# Fitting a nanobody to an archaeal hydrolase-family protein

The surface this nanobody covers consists mostly of loops, where leucine, isoleucine, valine and tryptophan side chains lie near a run of acidic residues that extends into a helix. It belongs to a phospholipase/carboxylesterase/thioesterase domain-containing protein from Archaea.

Target sequence: MLIWAHGLWGSPNGSKVTAIRESGIKVNSPDFNNMELDERVDILNELVSKEEVVLAGSSYGGLACALVAQQQPKQVKGMLLLAPALHLPEAPNNAPENLVAPKDLPITIIHSTTDEIVPISASQNYVDRSENKINLIEVEDSHVLENSIELIISETNKLLNR

Starting nanobody: QVQLVESGGGLVQPGGSLRLSCAASGFPFGYYTMNWYRQVPGQGLEWVTSIRYFGRTTYADSVKGRFTVSRDNPKSTVSLQMNSLKPEDTGVYYCMAYNVFQPEVVHWGQGTQVTVSS

A model of the two together, with the target as the first chain:
């Protein structure tokens, strides 16, 4: 099962998650509207405790996914991060350098090298500090990855079909 | 061009109230934490309060319980309700914004004068 974590001002029915659903993938997409990071992480932690899942998240939602994967690594069997905000000082506890990937988790990150909202270095630094062979796919797009939808669907299927 | 414009300052008696407003333009307001700072005469710049993009607030101990910060994201404004004002609250009040995703990006207003005096 795929759980989708939308970004700061996103919705559970945004264009990216809608495209994933229309490709035939079953998606659980909680509504994080008006929720701070800690509240989003609490909801995701409850969802992953019920069964093993693939997490997918965009921007701020990608940060929430990375935190949950770090807290419950046995419950996450794959993770897809889209322009993830992994550099933010609020997590974990004003020490973003402590945010690392679980060793054996299959992880794909898709991030634009020209992202004007979240710098590509947020993903590059996460890769460099993690003892995980993260698949970082750098594209030329925007923060919302509007031209990378087929790549997003392809990488989602790879994580689900392991 | 980025602008932060404070308003609502003035002269008020001790125990009185004022409401400050900060109008923001030229940046995507919802990605910013908004703050109030004040410059008290003869002293340094003092942090007063912060409000995050979804409305979670924090306050300096000297103003907690007397001041309330709020924001209106559709209108790109932040407000500071100041009650039970004291002479030590006298100063120039500044609106400040920093980007949640790039916190080194900081914008300052020009300030509004608050004078608490008989």
């Amino acid at each position: 099962m795929l759980i989708w974590a939308h970004g700061l001002w996103g919705s559970p029915n945004g264009s990216k998650v809608t495209a994933i659903r229309e490709s035939g993938i079953k998606v659980n997409s909680p509504d994080f509207n008006n929720m701070e990071l800690d509240e989003r992480v609490d909801i995701l932690n409850e969802l992953v405790s019920k069964e093993e899942v693939v997490l997918a998240g965009s921007s701020y939602g990608g940060l929430a996914c990375a935190l949950v994967a770090q807290q419950q690594p046995k419950q996450v069997k794959g993770m897809l991060l889209l322009a993830p905000a992994l550099h933010l000082p609020e997590a974990p506890n004003n020490a973003p350098e402590n945010l690392v990937a679980p060793k054996d988790l299959p992880i794909t990150i898709i991030h634009s090298t020209t992202d004007e909202i979240v710098p590509i270095s947020a993903s590059q630094n996460y890769v460099d500090r993690s003892e995980n062979k993260i698949n970082l796919i750098e594209v030329e797009d925007s923060h919302v990855l509007e031209n990378s939808i087929e790549l997003i669907i392809s990488e989602t299927n790879k994580l689900l079909n392991r | 061009q980025v602008q932060l414009v404070e308003s609502g300052g003035g002269l008020v008696q001790p125990g009185g109230s004022l409401r400050l407003s900060c109008a923001a333009s030229g940046f995507p307001f919802g990605y910013y934490t908004m703050n109030w700072y004040r410059q008290v005469p003869g002293q340094g710049l003092e942090w007063v309060t912060s409000i995050r993009y979804f409305g979670r607030t924090t306050y300096a101990d000297s103003v907690k319980g007397r001041f309330t910060v709020s924001r209106d994201n559709p209108k790109s404004t932040v407000s500071l309700q100041m009650n039970s004002l004291k002479p030590e609250d006298t100063g120039v009040y500044y609106c400040m914004a920093y980007n949640v995703f790039q916190p080194e990006v900081v914008h300052w207003g020009q300030g509004t004068q608050v004078t608490v005096s008989s």

All structures and outcomes here are computed predictions, and none comes from an experiment.

The nanobody starts with all its binding loops engaged: CDR1 at target Leu8 and Trp9, CDR2 reaching from there to the acidic residues, and CDR3 against a nonpolar patch around target Ile117. Each variant is compared with its parent sequence, the best design up to that point.

## 1. Tyr31Asp and Arg56Gln

What happens when Tyr31Asp in CDR1 joins Arg56Gln in CDR2? The variant scores far below the parent sequence. Tyr31 rests on target Leu8 and Trp9, while Arg56 lies against target Glu36 and forms salt bridges with Asp38 and Glu39. The variant cannot be placed reliably, and losing the ring, the positive charge or both could be responsible.

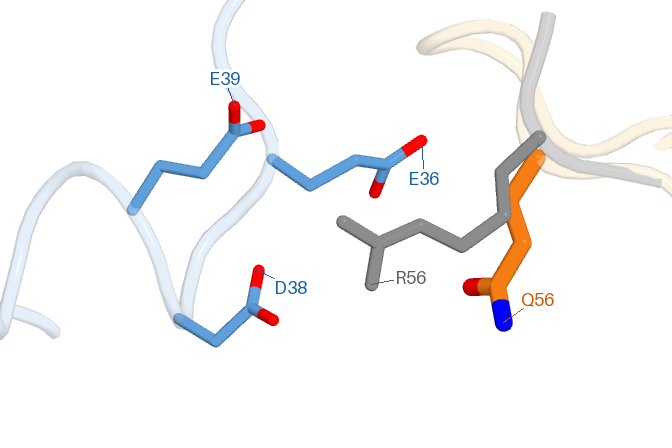
Arg56Gln overlaid on the earlier pose near target Glu36, Asp38 and Glu39, with the old side chain gray, the new one orange and target residues blue. Throughout, dashed lines are the polar contacts of just the one model drawn; the discussion ignores those that don't recur across predictions.

## 2. Arg52Lys

How does Arg52Lys, which keeps a positive charge in CDR2, fare? The predicted effect is strongly negative. Arg52 forms salt bridges with target Glu36 and Glu90, whereas lysine yields no dependable complex. Arginine's longer reach and broad, flat charged group may matter beyond charge alone.

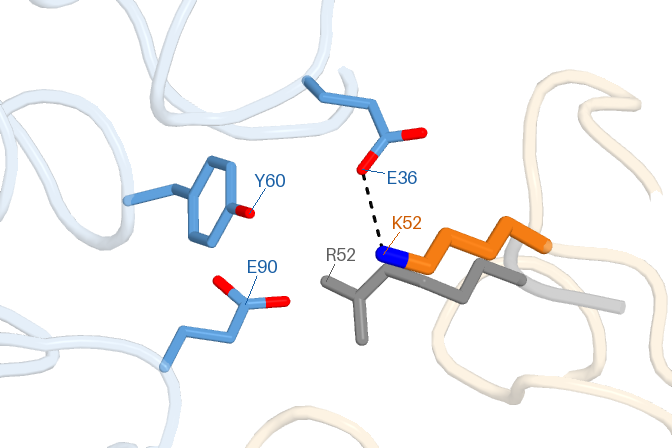
Arg52Lys beside target Glu36, Tyr60 and Glu90.

## 3. Pro28Asn and Gly30Ile

What do Pro28Asn and Gly30Ile do in CDR1? They come out ahead in the prediction, and both enter the parent sequence. Ile30 keeps glycine's backbone hydrogen bond to target Trp9 and adds packing against that residue. Binder position 28 has no stable contact before or after. Covering the tryptophan with a nonpolar side chain is a plausible benefit, although neither mutation is tested alone.

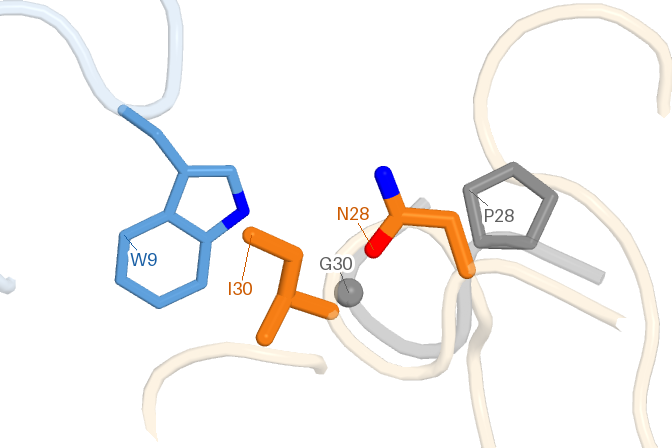
Gly30Ile and Pro28Asn, with target Trp9.

## 4. Arg52Lys and Tyr53His

Where does Arg52Lys land when paired with its CDR2 neighbor Tyr53His? This variant scores below the parent sequence. Lys52 still touches target Glu36 but lacks arginine's salt bridges. His53 stays against target Leu8 without tyrosine's hydrogen bond to Tyr60, and binder Phe54 loses contact with target Trp9. Any of these losses may contribute.

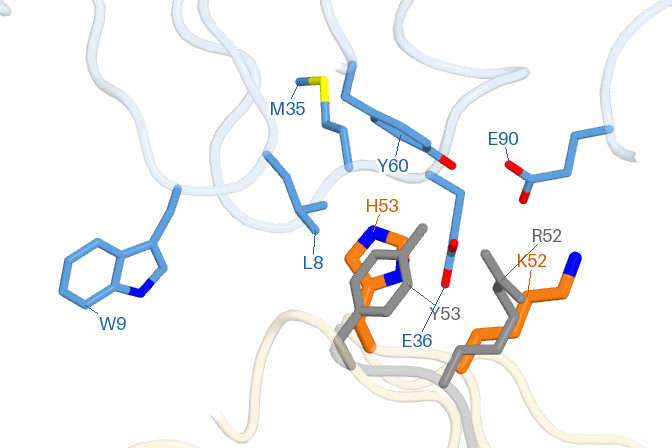
Tyr53His and Arg52Lys among target Leu8, Trp9, Met35, Glu36, Tyr60 and Glu90.

## 5. Arg52Thr and Gln102Met

What about Arg52Thr in CDR2 with Gln102Met in CDR3? The pair falls far behind in the prediction, with no trustworthy binding geometry. Threonine is short and neutral, so it cannot reproduce the salt bridges to target Glu36 and Glu90. Gln102 only grazes target Glu116 and Ile117, making the lost arginine the likelier cause.

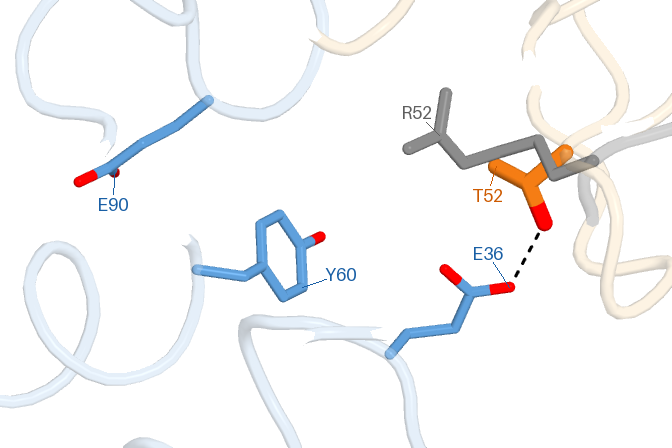
Arg52Thr near target Glu36, Tyr60 and Glu90.

## 6. Arg56Tyr

How does the CDR2 mutation Arg56Tyr perform alone? Its predicted effect is negative. The variant's placement is uncertain, but a neutral ring cannot replace arginine's salt bridges to target Asp38 and Glu39, which probably explains the drop.

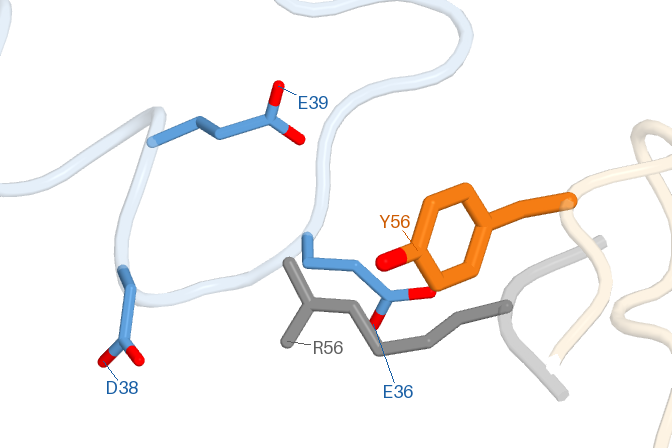
Arg56Tyr beside target Glu36, Asp38 and Glu39.

## 7. Ile30Gln and Arg56Tyr

What if Ile30Gln in CDR1 accompanies Arg56Tyr? The result scores far below the parent sequence, again without a reliable complex. Since the drop exceeds that of Arg56Tyr alone, polar glutamine seems a poorer partner than isoleucine for target Trp9, at least in this combination.

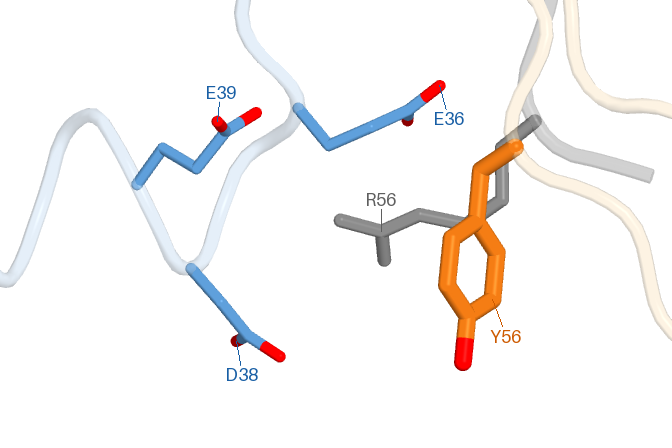
The Arg56Tyr mutation of this pair, with target Glu36, Asp38 and Glu39.

## 8. Arg52Gln

What does Arg52Gln do in CDR2? It puts the variant far behind in the prediction and leaves its position on the target unresolved. Glutamine can donate hydrogen bonds but offers no charge to target Glu36 and Glu90. Together with lysine's result, this suggests that the site needs both arginine's charge and its shape.

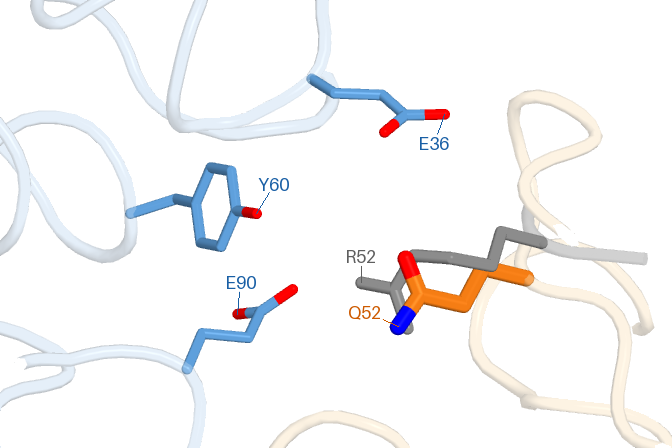
Arg52Gln alongside target Glu36, Tyr60 and Glu90.

## 9. Phe54Asn

How does the design respond to Phe54Asn in CDR2? It scores below the parent sequence. Phe54 nestles among target Leu8, Trp9, Asn34 and Met35. No convincing arrangement emerges with asparagine, which is probably too small and polar to cover this surface.

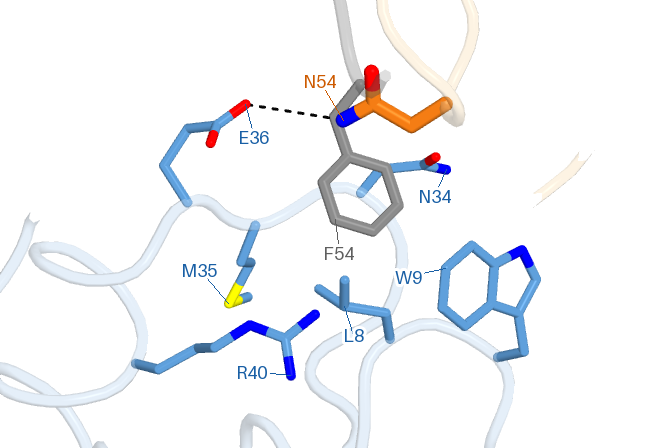
Phe54Asn among target Leu8, Trp9, Asn34, Met35, Glu36 and Arg40.

## 10. Tyr53Pro

What follows from Tyr53Pro in CDR2? The predicted effect is positive, and proline joins the parent sequence. Tyr53 leans on target Leu8 and hydrogen-bonds to Tyr60, whereas Pro53 merely brushes target Trp9. Meanwhile, binder Phe101 gains contact with target Tyr60. Proline may stiffen the loop or leave room for Phe101 to settle, outweighing the lost contacts.

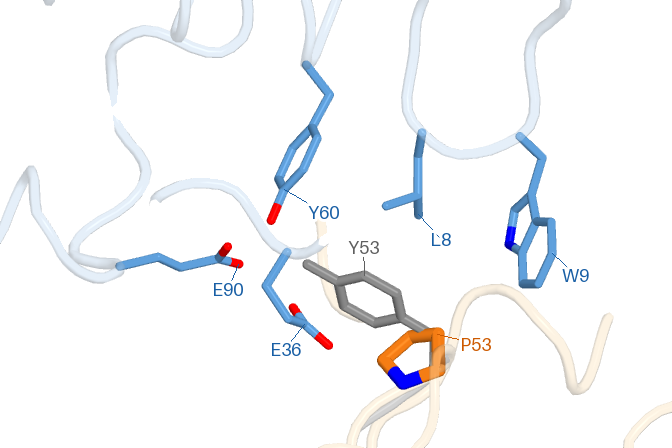
Tyr53Pro with target Leu8, Trp9, Glu36, Tyr60 and Glu90.

## 11. Phe54His and Arg56Ile

How do Phe54His and Arg56Ile fare together in CDR2? They come out far behind in the prediction. His54 retains target Leu8 but loses Trp9 and Asn34. Ile56 lies against target Asn34 and Glu36, with no salt bridges to Asp38 and Glu39. Binder Tyr31 also shifts from target Leu8 to Ile117, and binder Phe101 loses target Tyr60, so the disturbance appears to spread across the interface.

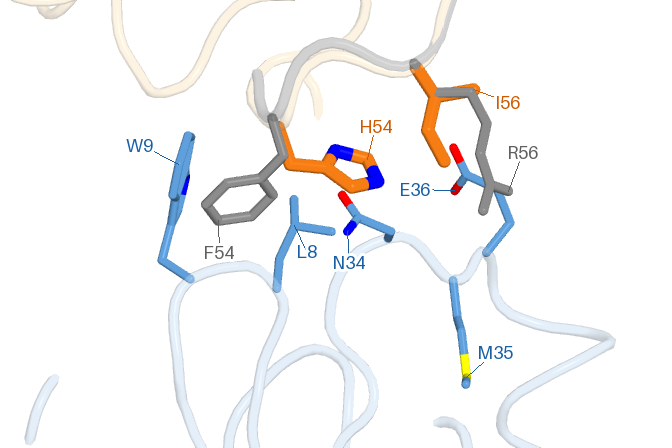
Phe54His and Arg56Ile near target Leu8, Trp9, Asn34, Met35 and Glu36, with the old binder overlaid on the new pose.

## 12. Gly55Arg and Phe101Tyr

What comes of Gly55Arg in CDR2 plus Phe101Tyr in CDR3? The predicted effect is negative. Arg55 skims target Glu36, where glycine has no lasting contact, and binder Phe54 gains contact with that glutamate. Tyr101 keeps most of phenylalanine's contacts and adds a hydrogen bond to target Ser59, but loses Leu88. Burying a hydroxyl or sacrificing glycine's backbone freedom could be costly, though the contacts do not settle the cause.

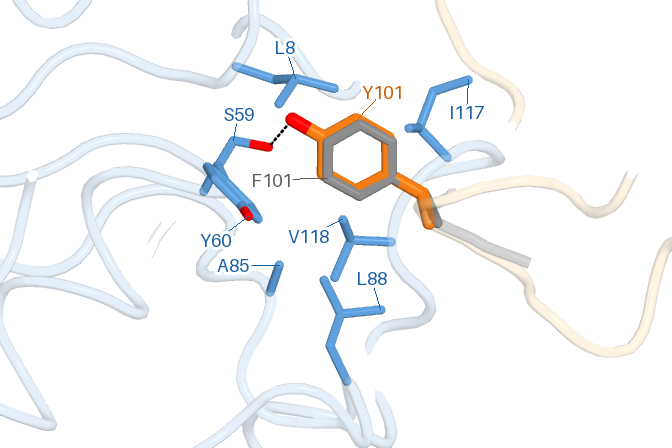
Phe101Tyr amid target Leu8, Ser59, Tyr60, Ala85, Leu88, Ile117 and Val118.

## 13. Tyr31Arg and Pro53Asp

What happens when Tyr31Arg and Pro53Asp add charges to CDR1 and CDR2? The variant scores below the parent sequence. Arg31 keeps target Trp9 but loses Leu8, while Asp53 touches target Leu8 and hydrogen-bonds to Trp9. Binder Phe54, Arg56 and Val100 gain contacts too. However, binder Ile30 loses its hold on target Trp9, and binder Arg52 no longer lies snugly against target Glu36. The new contacts apparently do not repay these losses.

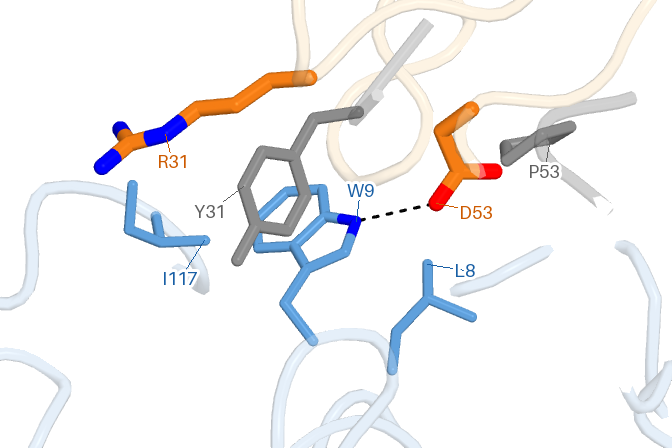
Tyr31Arg and Pro53Asp near target Leu8, Trp9 and Ile117.

## 14. Val105Ile

Does Val105Ile in CDR3 change anything? It scores about level with the parent sequence, so valine stays. Neither side chain steadily touches the target, so the extra carbon presumably has nothing to engage.

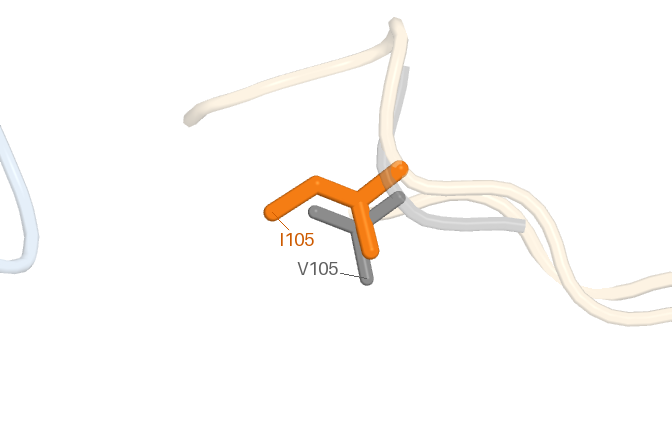
Val105Ile, with no target residue close enough to draw.

## 15. Val100Ile

How does Val100Ile, also in CDR3, compare? The predicted effect is roughly neutral, and valine is kept. Val100 grazes target Leu8 and Leu88, whereas Ile100 sits more firmly against Leu8. Closer nonpolar contact brings no evident advantage here.

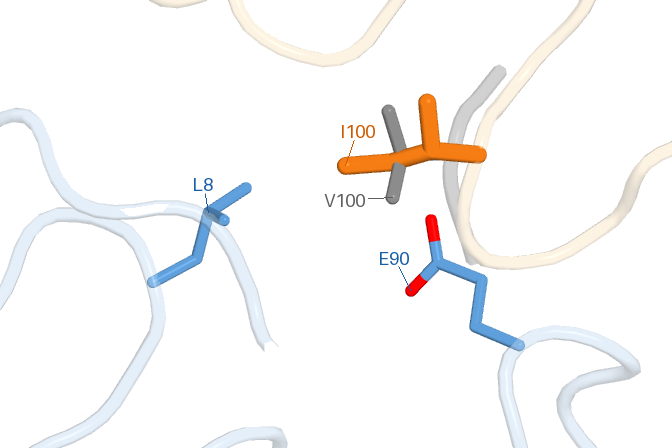
Val100Ile beside target Leu8 and Glu90.

## 16. Thr57Ala and Tyr98Arg

What do Thr57Ala in CDR2 and Tyr98Arg in CDR3 bring? The variant comes out ahead in the prediction, and both mutations are kept. Neither position has a persistent target contact before or after, so direct contacts do not explain the gain. Loop shape or longer-range attraction to the acidic surface might contribute.

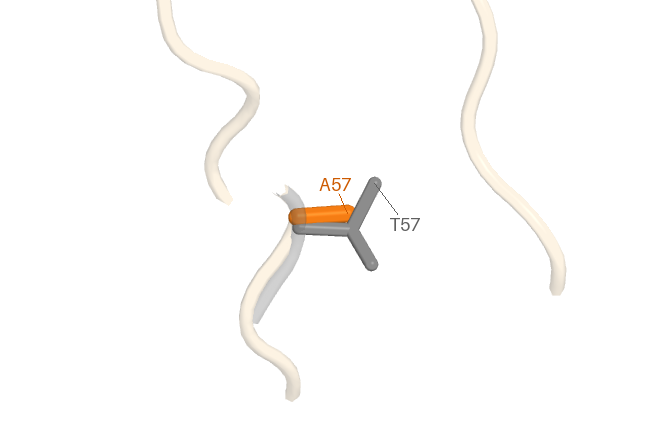
Thr57Ala, with no target residue near enough to show.

## What the predictions favor

The best design carries Pro28Asn, Gly30Ile, Tyr53Pro, Thr57Ala and Tyr98Arg. It scores far above the starting nanobody, and its interface is modelled with moderate confidence.

Final nanobody: QVQLVESGGGLVQPGGSLRLSCAASGFNFIYYTMNWYRQVPGQGLEWVTSIRPFGRATYADSVKGRFTVSRDNPKSTVSLQMNSLKPEDTGVYYCMARNVFQPEVVHWGQGTQVTVSS

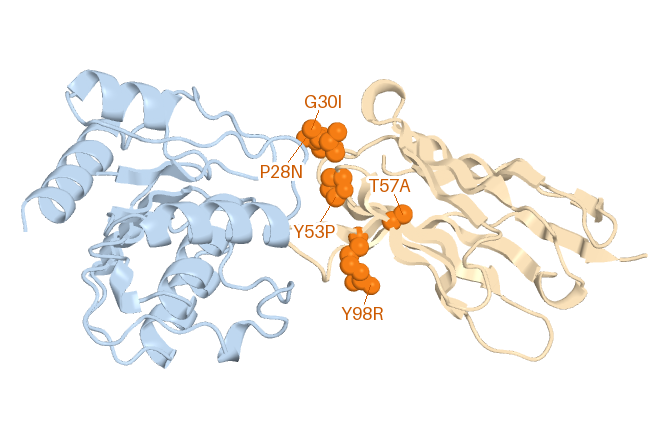
The final complex, with the target pale blue, the binder pale orange and side chains that differ from the start as orange spheres.

Facing the target's acidic residues, the predictions favor arginine at binder positions 52 and 56. Arg52 pairs with target Glu36 and Glu90, and in the final design also hydrogen-bonds to Tyr60. Arg56 pairs with target Asp38 and Glu39. Every variant replacing either falls behind, even with lysine at 52.

Around target Leu8 and Trp9, they favor nonpolar cover from the binder: isoleucine at 30, aromatic rings at 31 and 54, and compact proline at 53. In CDR3, Phe101 sits among target Leu8, Tyr60, Ala85, Leu88, Ile117 and Val118, with a backbone hydrogen bond to His87. Beside it, binder Gln102 hydrogen-bonds to the backbone of target Glu116 and Ile117, and binder Pro103 rests on target Leu88. The preferences at 30, 31 and 101 are less certain because they come from paired mutations.

For stronger predicted binding, keep Arg52 and Arg56, avoid making the binder's nonpolar contact residues polar or charged, and do not assume that an added contact makes a better design.